The target is ammonia monooxygenase from Gammaproteobacteria, possibly just one domain of it: MAKVEKLRGNSIKHETFIVECPGCKTLHQIWTTGPVKWSFNGDYERPTFSPSLFVNPDGSNPTVPKCHSFIRNGIWEFLSDCTHELAGQKVPMIEVE

The starting binder is an antibody Fv: VH: EVQLVESGGGLVQPKGSLKLSCAASGFWFRYMYMNWVRQAPGKGLEWVARIKDKQNGYVTYYADSVKDRFTISRDDSQSMLYLQMNNLKTEDTAMYYCVRTNKEYWGQGTSVTVSS VL: DIQMTQSPASLSASVGETVTITCRASGNIDNDLAWFQQKQGKSPQLLVYNADILDDGVPSRFSGSGSGTQYSLKINSLQPEDFGSYYCQHDDNGSLTFGGGTKLEIK

Structure prediction before any mutation:
């Protein structure tokens, strides 16, 4: 089952994928085109995105955790500097409902 | 495969009520804005209502033509969207579509006919 | 609220011709504009979003352009399957606004 969705529609200016983060309990957007971009292995069931993802890296948004991770072969690899409960853990990515 | 399947349409008399449903699958429904859009026979598209996701407070918006008569709601645990339609008028006759919009998908529609 | 004025309301053209449909917004919409095709008896289908991005699977003879308040959908080398109705749409994060539609008839 797929673990990412490619987005379409208004407000999508760059090729964009979404994933559900079990640590932040929300969706993260990942761009594969544009001035800031990630590479994607094209595998919707075992996705790899490179380099790491770093959401809210300076903590300036108090409504979300800091979330620093790798996505490799369909696995979240959360780094220890995350401020959510999965810090330092590896967990399977959540399938599209 | 994103799917949106509407149901609950039918024939109803003026001043009557009807509740439409939309079953969603193939996407994370609970994070998406959902809408109803209608199209009267031979006419253009008219937006009816929107409900935002939980993170945005489930805020609702309505077209002036339906305000205070229609109520949009959602059940994220069952991935269902609803439209409660009260005090129906002949001008509410249309095909009603379930639409995901903060990223775009449309259902096939359910027909509502209001006539005496 | 933003109003969308779409023109023409109807259009007849022959197979192989090029046609252009326009949509004017009452204020700047920053390319937050989509184009839909609706064939008779079917739900609308997305063609173009963000003013100029073709949805996956849409033939390259379709293209969108424009900025600010003026937007266009161009169909090169019309095919028989292109007849139907076309709508522009703007989403202001609260409500949706549709243009009045263009009925394209093939001669």
């Amino acid at each position: 089952m797929a673990k990412v969705e490619k987005l379409r529609g208004n407000s999508i200016k760059h090729e964009t994928f979404i994933v559900e983060c079990p640590g932040c309990k929300t969706l993260h957007q990942i761009w594969t085109t544009g001035p800031v971009k990630w590479s994607f292995n094209g595998d919707y069931e075992r996705p790899t995105f490179s380099p790491s993802l770093f959401v809210n890296p300076d903590g300036s948004n108090p409504t979300v955790p800091k979330c620093h991770s790798f996505i490799r072969n369909g696995i979240w690899e959360f780094l220890s500097d995350c401020t959510h409960e999965l810090a330092g853990q590896k967990v399977p990515m959540i399938e599209v409902e | 495969e994103v799917q949106l399947v509407e149901s609950g349409g039918g024939l109803v008399q003026p001043k009557g009520s009807l509740k439409l449903s939309c079953a969603a699958s193939g996407f994370w429904f609970r994070y998406m804005y959902m809408n109803w859009v209608r199209q009267a026979p031979g006419k253009g598209l008219e937006w009816v209502a929107r409900i935002k996701d939980k993170q945005n407070g489930y805020v609702t918006y309505y077209a002036d033509s339906v305000k205070d008569r229609f109520t949009i709601s959602r059940d994220d645990s069952q991935s269902m969207l609803y439209l409660q339609m009260n005090n129906l008028k002949t001008e509410d006759t249309a095909m009603y579509y379930c639409v995901r919009t903060n990223k775009e998908y449309w259902g096939q529609g359910t027909s509502v006919t209001v006539s005496s | 609220d933003i109003q969308m004025t779409q023109s023409p309301a109807s259009l007849s053209a022959s197979v192989g011709e090029t046609v252009t449909i326009t949509c004017r917004a009452s204020g700047n919409i920053d390319n937050d504009l989509a184009w839909f095709q609706q064939k008779q008896g079917k739900s609308p289908q997305l063609l173009v979003y963000n003013a100029d991005i073709l949805d996956d699977g849409v033939p390259s003879r379709f293209s969108g352009s424009g900025s600010g308040t003026q937007y266009s959908l161009k169909i090169n080398s019309l095919q028989p399957e292109d007849f139907g109705s076309y709508y522009c749409q703007h989403d202001d994060n609260g409500s949706l606004t549709f243009g009045g539609g263009t009925k394209l008839e093939i001669k």

The site has two main parts. A target loop, E5 to K13, meets CDR-H3 and VL, with salt bridges from VH R100 to target E5, VL D56 to target K6 and VL D55 to target R8. Meanwhile, CDR-H1 lays VH W28 and Y31 across the target's strands (I18 to E20, T26 and L27) and reaches its tail, E95 to E97.

Numbering is sequential along each chain, not an antibody scheme. Structures and outcomes alike are computed rather than measured, with each swap's effect inferred from the predicted interface. Each variant is built on, and compared with, the best design so far, which I call the baseline.

The first variant has Y to W at VH position 33 and D to N at VL position 32, and is predicted to bind far less tightly. Beforehand, VH Y33 has no stable contact and VL D32 only grazes target N10 and S11. Afterwards, the binder cannot be placed reliably, so contacts offer no explanation.

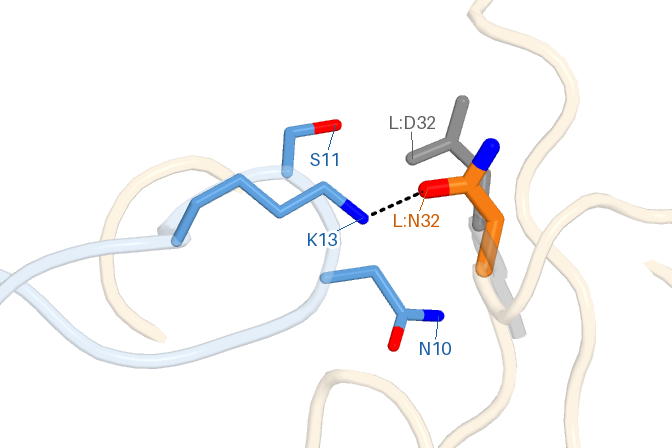
D to N at VL position 32 near target N10, S11 and K13, with the old side chain gray, the new one orange and target residues blue. Each close-up shows one of several predicted models, with close polar atoms joined by dashes; the description keeps to bonds found in a majority of the models.

The binder with N to Y at VH position 102 and D to N at VL position 32 is predicted to underperform the baseline by a wide margin. VH N102, in CDR-H3, has no consistent contact to lose, and again no dependable pose emerges. The shared VL swap is a suspect, but neither variant isolates it.

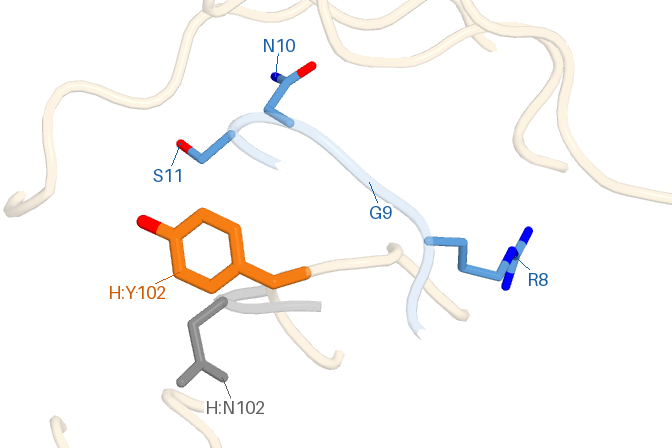
N to Y at VH position 102, laid onto the earlier design's pose, beside target R8 to S11.

With T to Q at VH position 101 and D to N at VL position 32, the modelled complex is tighter than the baseline. Neither new residue holds the target steadily. However, neighbouring VH N102 now rests on target G9 and hydrogen-bonds to the R8 backbone. A resettled CDR-H3 may thus outweigh lost contacts with target L7, R8 and N10, and the approach of VH E104 to like-charged target E5. Both swaps carry forward, so VL N32 is acceptable in this company.

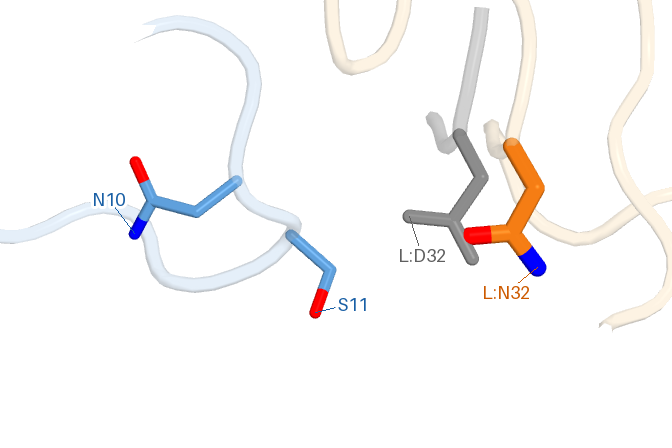
D to N at VL position 32, with target N10 and S11.

With M to F at VH position 32 and N to D at VL position 31 in place, the target is expected to be engaged better. In CDR-H1, the methionine only brushes target I18 and L27, whereas the phenylalanine settles against target L7 and I18. A rigid, nonpolar ring plausibly suits this hydrophobic patch. VL position 31 stays off the target, though its contribution cannot be separated out. Both swaps join the baseline.

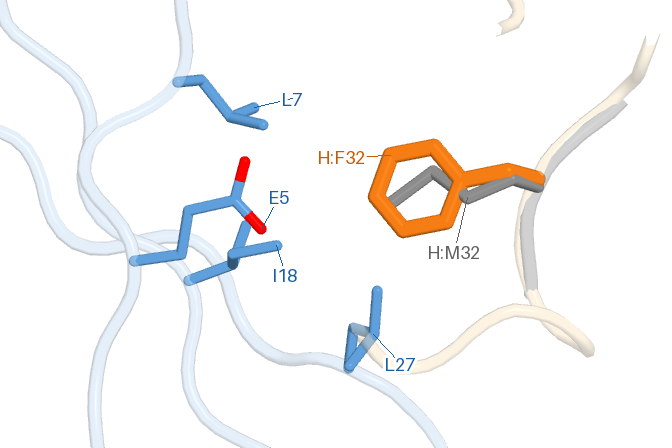
M to F at VH position 32, among target E5, L7, I18 and L27.

The prediction for Y to F at VH position 31 plus D to N at VL position 55 is severely impaired binding. The ring still lies against target E20, T26 and L27, but without its hydroxyl the hydrogen bonds to E20 and the K25 backbone are gone. In CDR-L2, neutral VL N55 gives up the salt bridge to target R8, which also loses contacts with VH E104 and Y105. Either polar loss could be responsible.

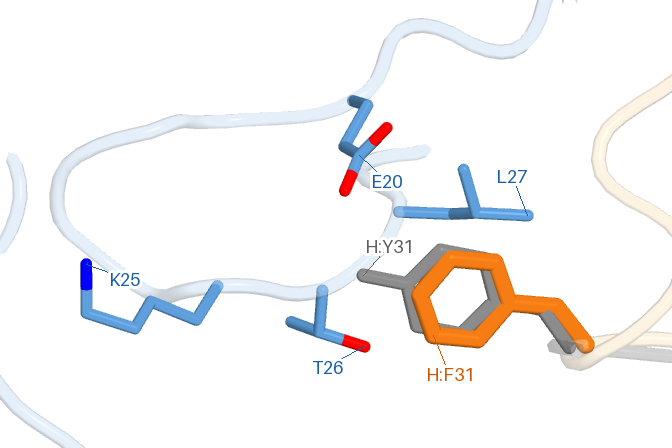
Y to F at VH position 31, with target E20, K25, T26 and L27.

Combining Y to W at VH position 33 with K to L at VH position 103 is expected to leave the binder holding on more tightly. Neither position has a lasting target contact before or after. Elsewhere, VL N32 gains packing and a hydrogen bond with target N10, and VL Y49 meets target R8, while VH Y105 and VL N50 shed some contacts. The benefit looks indirect, and both swaps are kept. VH W33 and VL N32 fare badly together in the starting design, so background evidently matters.

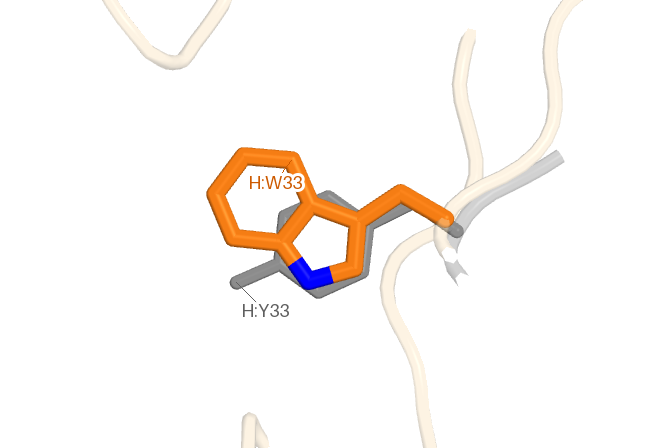
Y to W at VH position 33, with no target residue close enough to draw.

The variant with F to H at VH position 27 and N to L at VL position 50 falls far short of the baseline in predicted binding. The leucine stays against the target loop but loses the asparagine's hydrogen bonds to the S11 and I12 backbone, which a hydrocarbon side chain cannot make. VH position 27 goes from skimming target E5 and the tail to hydrogen-bonding with target E20, while VH G26 and W28 lose their bonds to the tail. The cost may come from either site.

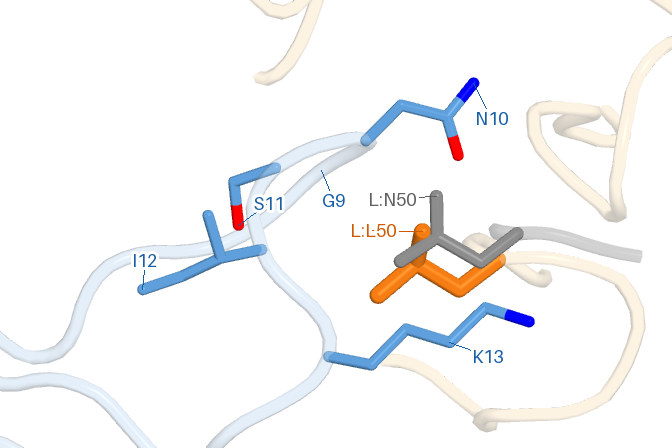
N to L at VL position 50, alongside target G9 to K13.

For G to H at VH position 26 with Y to N at VH position 31, the computed complex is much looser. The histidine loses glycine's backbone hydrogen bond to target E97. The short asparagine keeps only target L27, giving up tyrosine's packing on E20 and T26 and its bond to E20. As with phenylalanine earlier, losing this hydroxyl goes with a poor result, which suggests it matters, although each variant has a second swap.

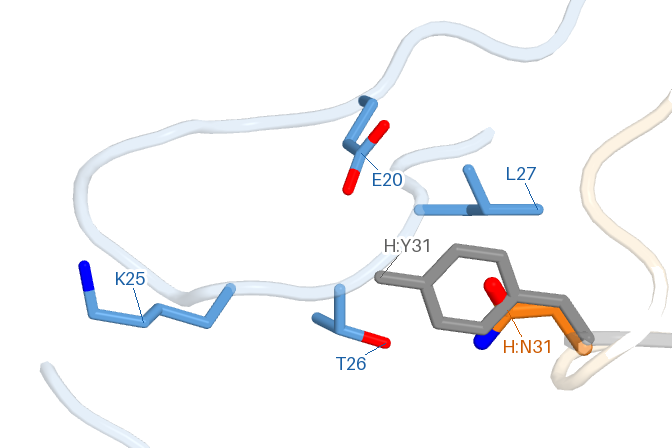
Y to N at VH position 31, with target E20, K25, T26 and L27.

With N to Y at VH position 102 and N to G at VL position 93, the target is predicted to be engaged about as well as by the baseline. The tyrosine keeps target G9 and trades a hydrogen bond to the N10 backbone for packing on I12, perhaps an even exchange. Its earlier poor showing may reflect that background or its partner swap. VL position 93, in CDR-L3, has no regular contact either way. The baseline stays.

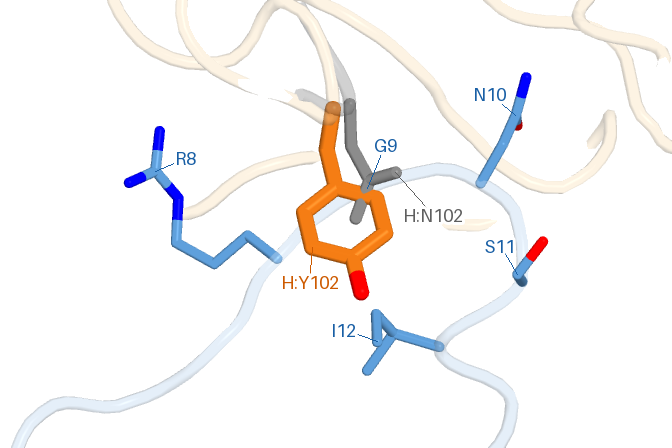
N to Y at VH position 102, beside target R8 to I12.

Modelling Q to A at VH position 55 with N to Y at VH position 102 gives essentially unaltered binding. The tyrosine makes the same trade, and the alanine, in CDR-H2, gives up only a glancing contact with target T26. Neither is kept.

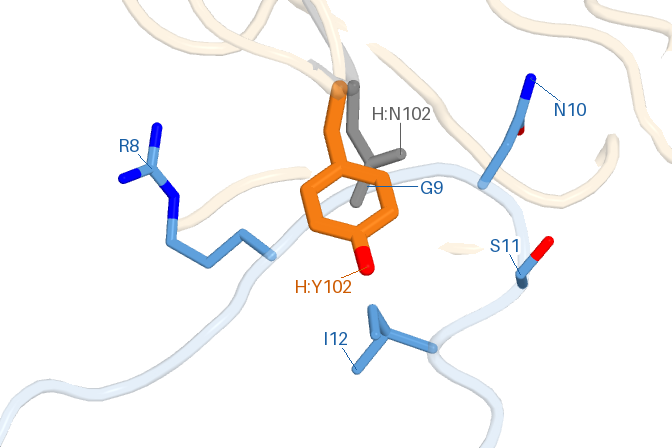
N to Y at VH position 102, with target R8, G9, N10, S11 and I12.

Pairing L to Y at VL position 33 with Y to K at VL position 49 is predicted to loosen the binder's hold. The framework tyrosine VL Y49 lies along target R8, G9 and N10, and the lysine keeps only the latter two. An aromatic face is likely a better neighbour for arginine than another positive charge. VL position 33 also loses its faint touch on target N10, so blame is uncertain.

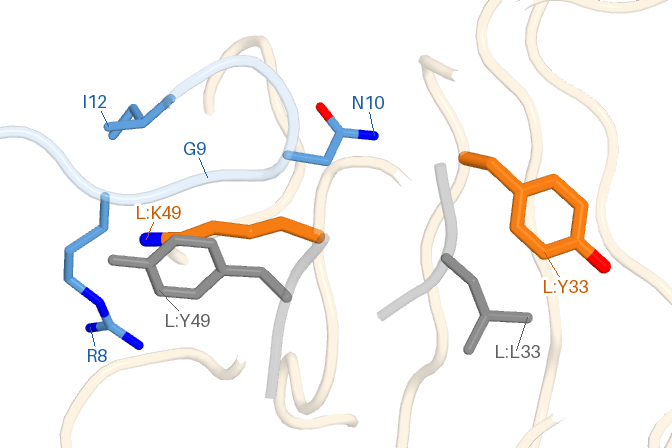
Y to K at VL position 49 and L to Y at VL position 33, with target R8, G9, N10 and I12.

The binder with F to L at VH position 32 and N to A at VH position 102 trails the baseline badly in computed binding. Leucine loses the ring's contacts with target L7 and I18, suggesting that being nonpolar is not enough there. Alanine keeps target G9 but drops the bond to the N10 backbone, and VL N32 and Y49 let go of N10 too. Tyrosine loses that bond with little effect, though it gains target I12, so either swap could be at fault.

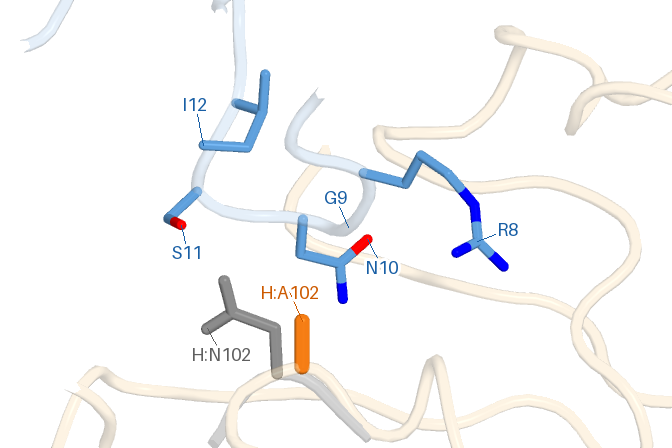
N to A at VH position 102, beside target R8 to I12.

With G to N at VH position 26 and I to V at VL position 53, the modelled complex is about as tight as the baseline, which stays. Unlike histidine, asparagine preserves the backbone hydrogen bond to target E97, so that bond may matter more than glycine itself. The valine, in CDR-L2, loses only marginal contact with target I12 and K13.

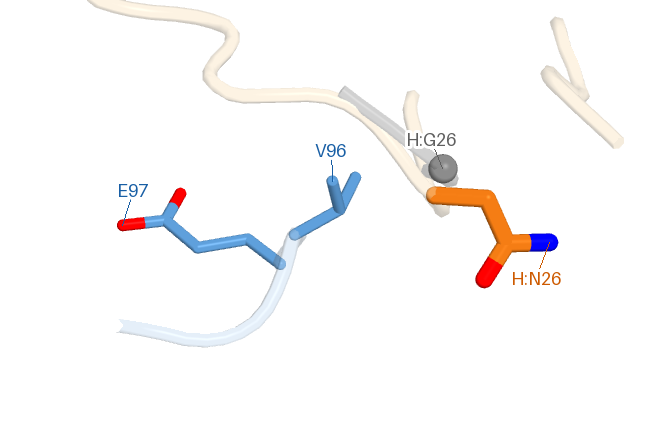
G to N at VH position 26, with target V96 and E97.

With W to M at VH position 28 and E to Y at VH position 104 in place, the target is expected to be engaged far worse. Methionine keeps target E20, L27 and V96, but loses tryptophan's packing on I18, V19, E95 and E97 and its hydrogen bonds to E20 and the E95 backbone. VH G26 and R30 also release target E97. VH position 104 still lies against target R8 and hydrogen-bonds to it, so the missing indole is the likelier cause, though it is not isolated.

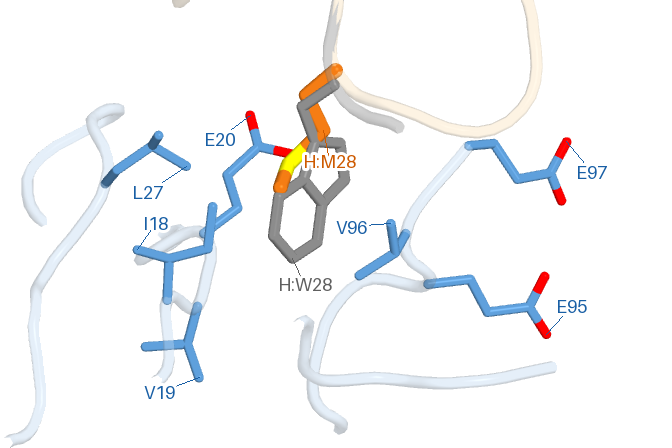
W to M at VH position 28, among target I18 to E20, L27 and E95 to E97.

The prediction for D to N at VH position 53 plus N to Y at VH position 102 is little change in binding. VH position 53, in CDR-H2, has no sustained contact in either form, and the tyrosine again exchanges the target N10 bond for packing on I12. The baseline stands.

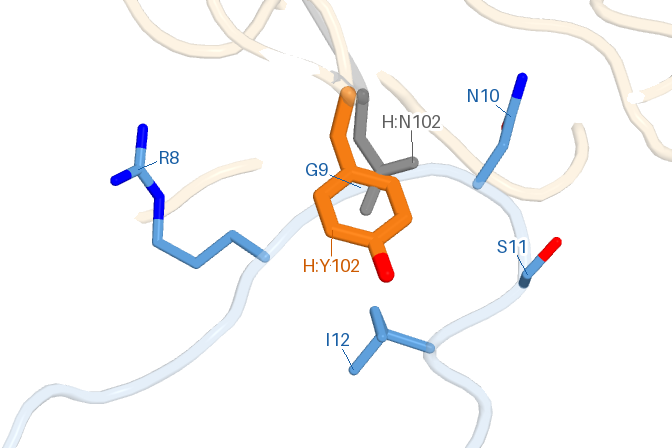
N to Y at VH position 102, along the target loop from R8 to I12.

The overall best is the sixth variant, which carries VH F32, W33, Q101 and L103 with VL D31 and N32. It has a confidently modelled interface and is predicted to bind far better than the starting design: VH: EVQLVESGGGLVQPKGSLKLSCAASGFWFRYFWMNWVRQAPGKGLEWVARIKDKQNGYVTYYADSVKDRFTISRDDSQSMLYLQMNNLKTEDTAMYYCVRQNLEYWGQGTSVTVSS VL: DIQMTQSPASLSASVGETVTITCRASGNIDDNLAWFQQKQGKSPQLLVYNADILDDGVPSRFSGSGSGTQYSLKINSLQPEDFGSYYCQHDDNGSLTFGGGTKLEIK

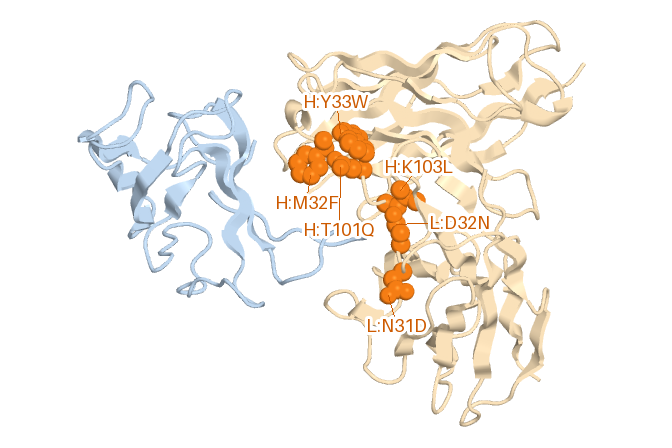
The whole final complex, with the target pale blue, the binder pale orange and side chains that differ from the start as orange spheres.

So what does this target want? Over its strands and tail, the predictions favor an aromatic CDR-H1: VH W28 for broad packing, VH Y31 with its hydroxyl on target E20, and VH F32 against target L7 and I18. The best design also keeps a backbone bond from VH position 26 to target E97, and salt bridges from VH R30, VH R100 and VL D56, although no swap tests those three charges.

Along the target loop, they favor an acid at VL position 55 and an aromatic ring at VL position 49 around target R8, with hydrogen-bonding amides at VL positions 32 and 50 for target N10 to I12. In the final background, VH position 102 accepts asparagine or tyrosine.

Since every swap comes paired, these preferences are inferences. Still, the predictions argue against shrinking the CDR-H1 aromatics, stripping the polar groups that bond to target E20 or the loop backbone, and neutralizing the acid or adding a positive charge beside target R8.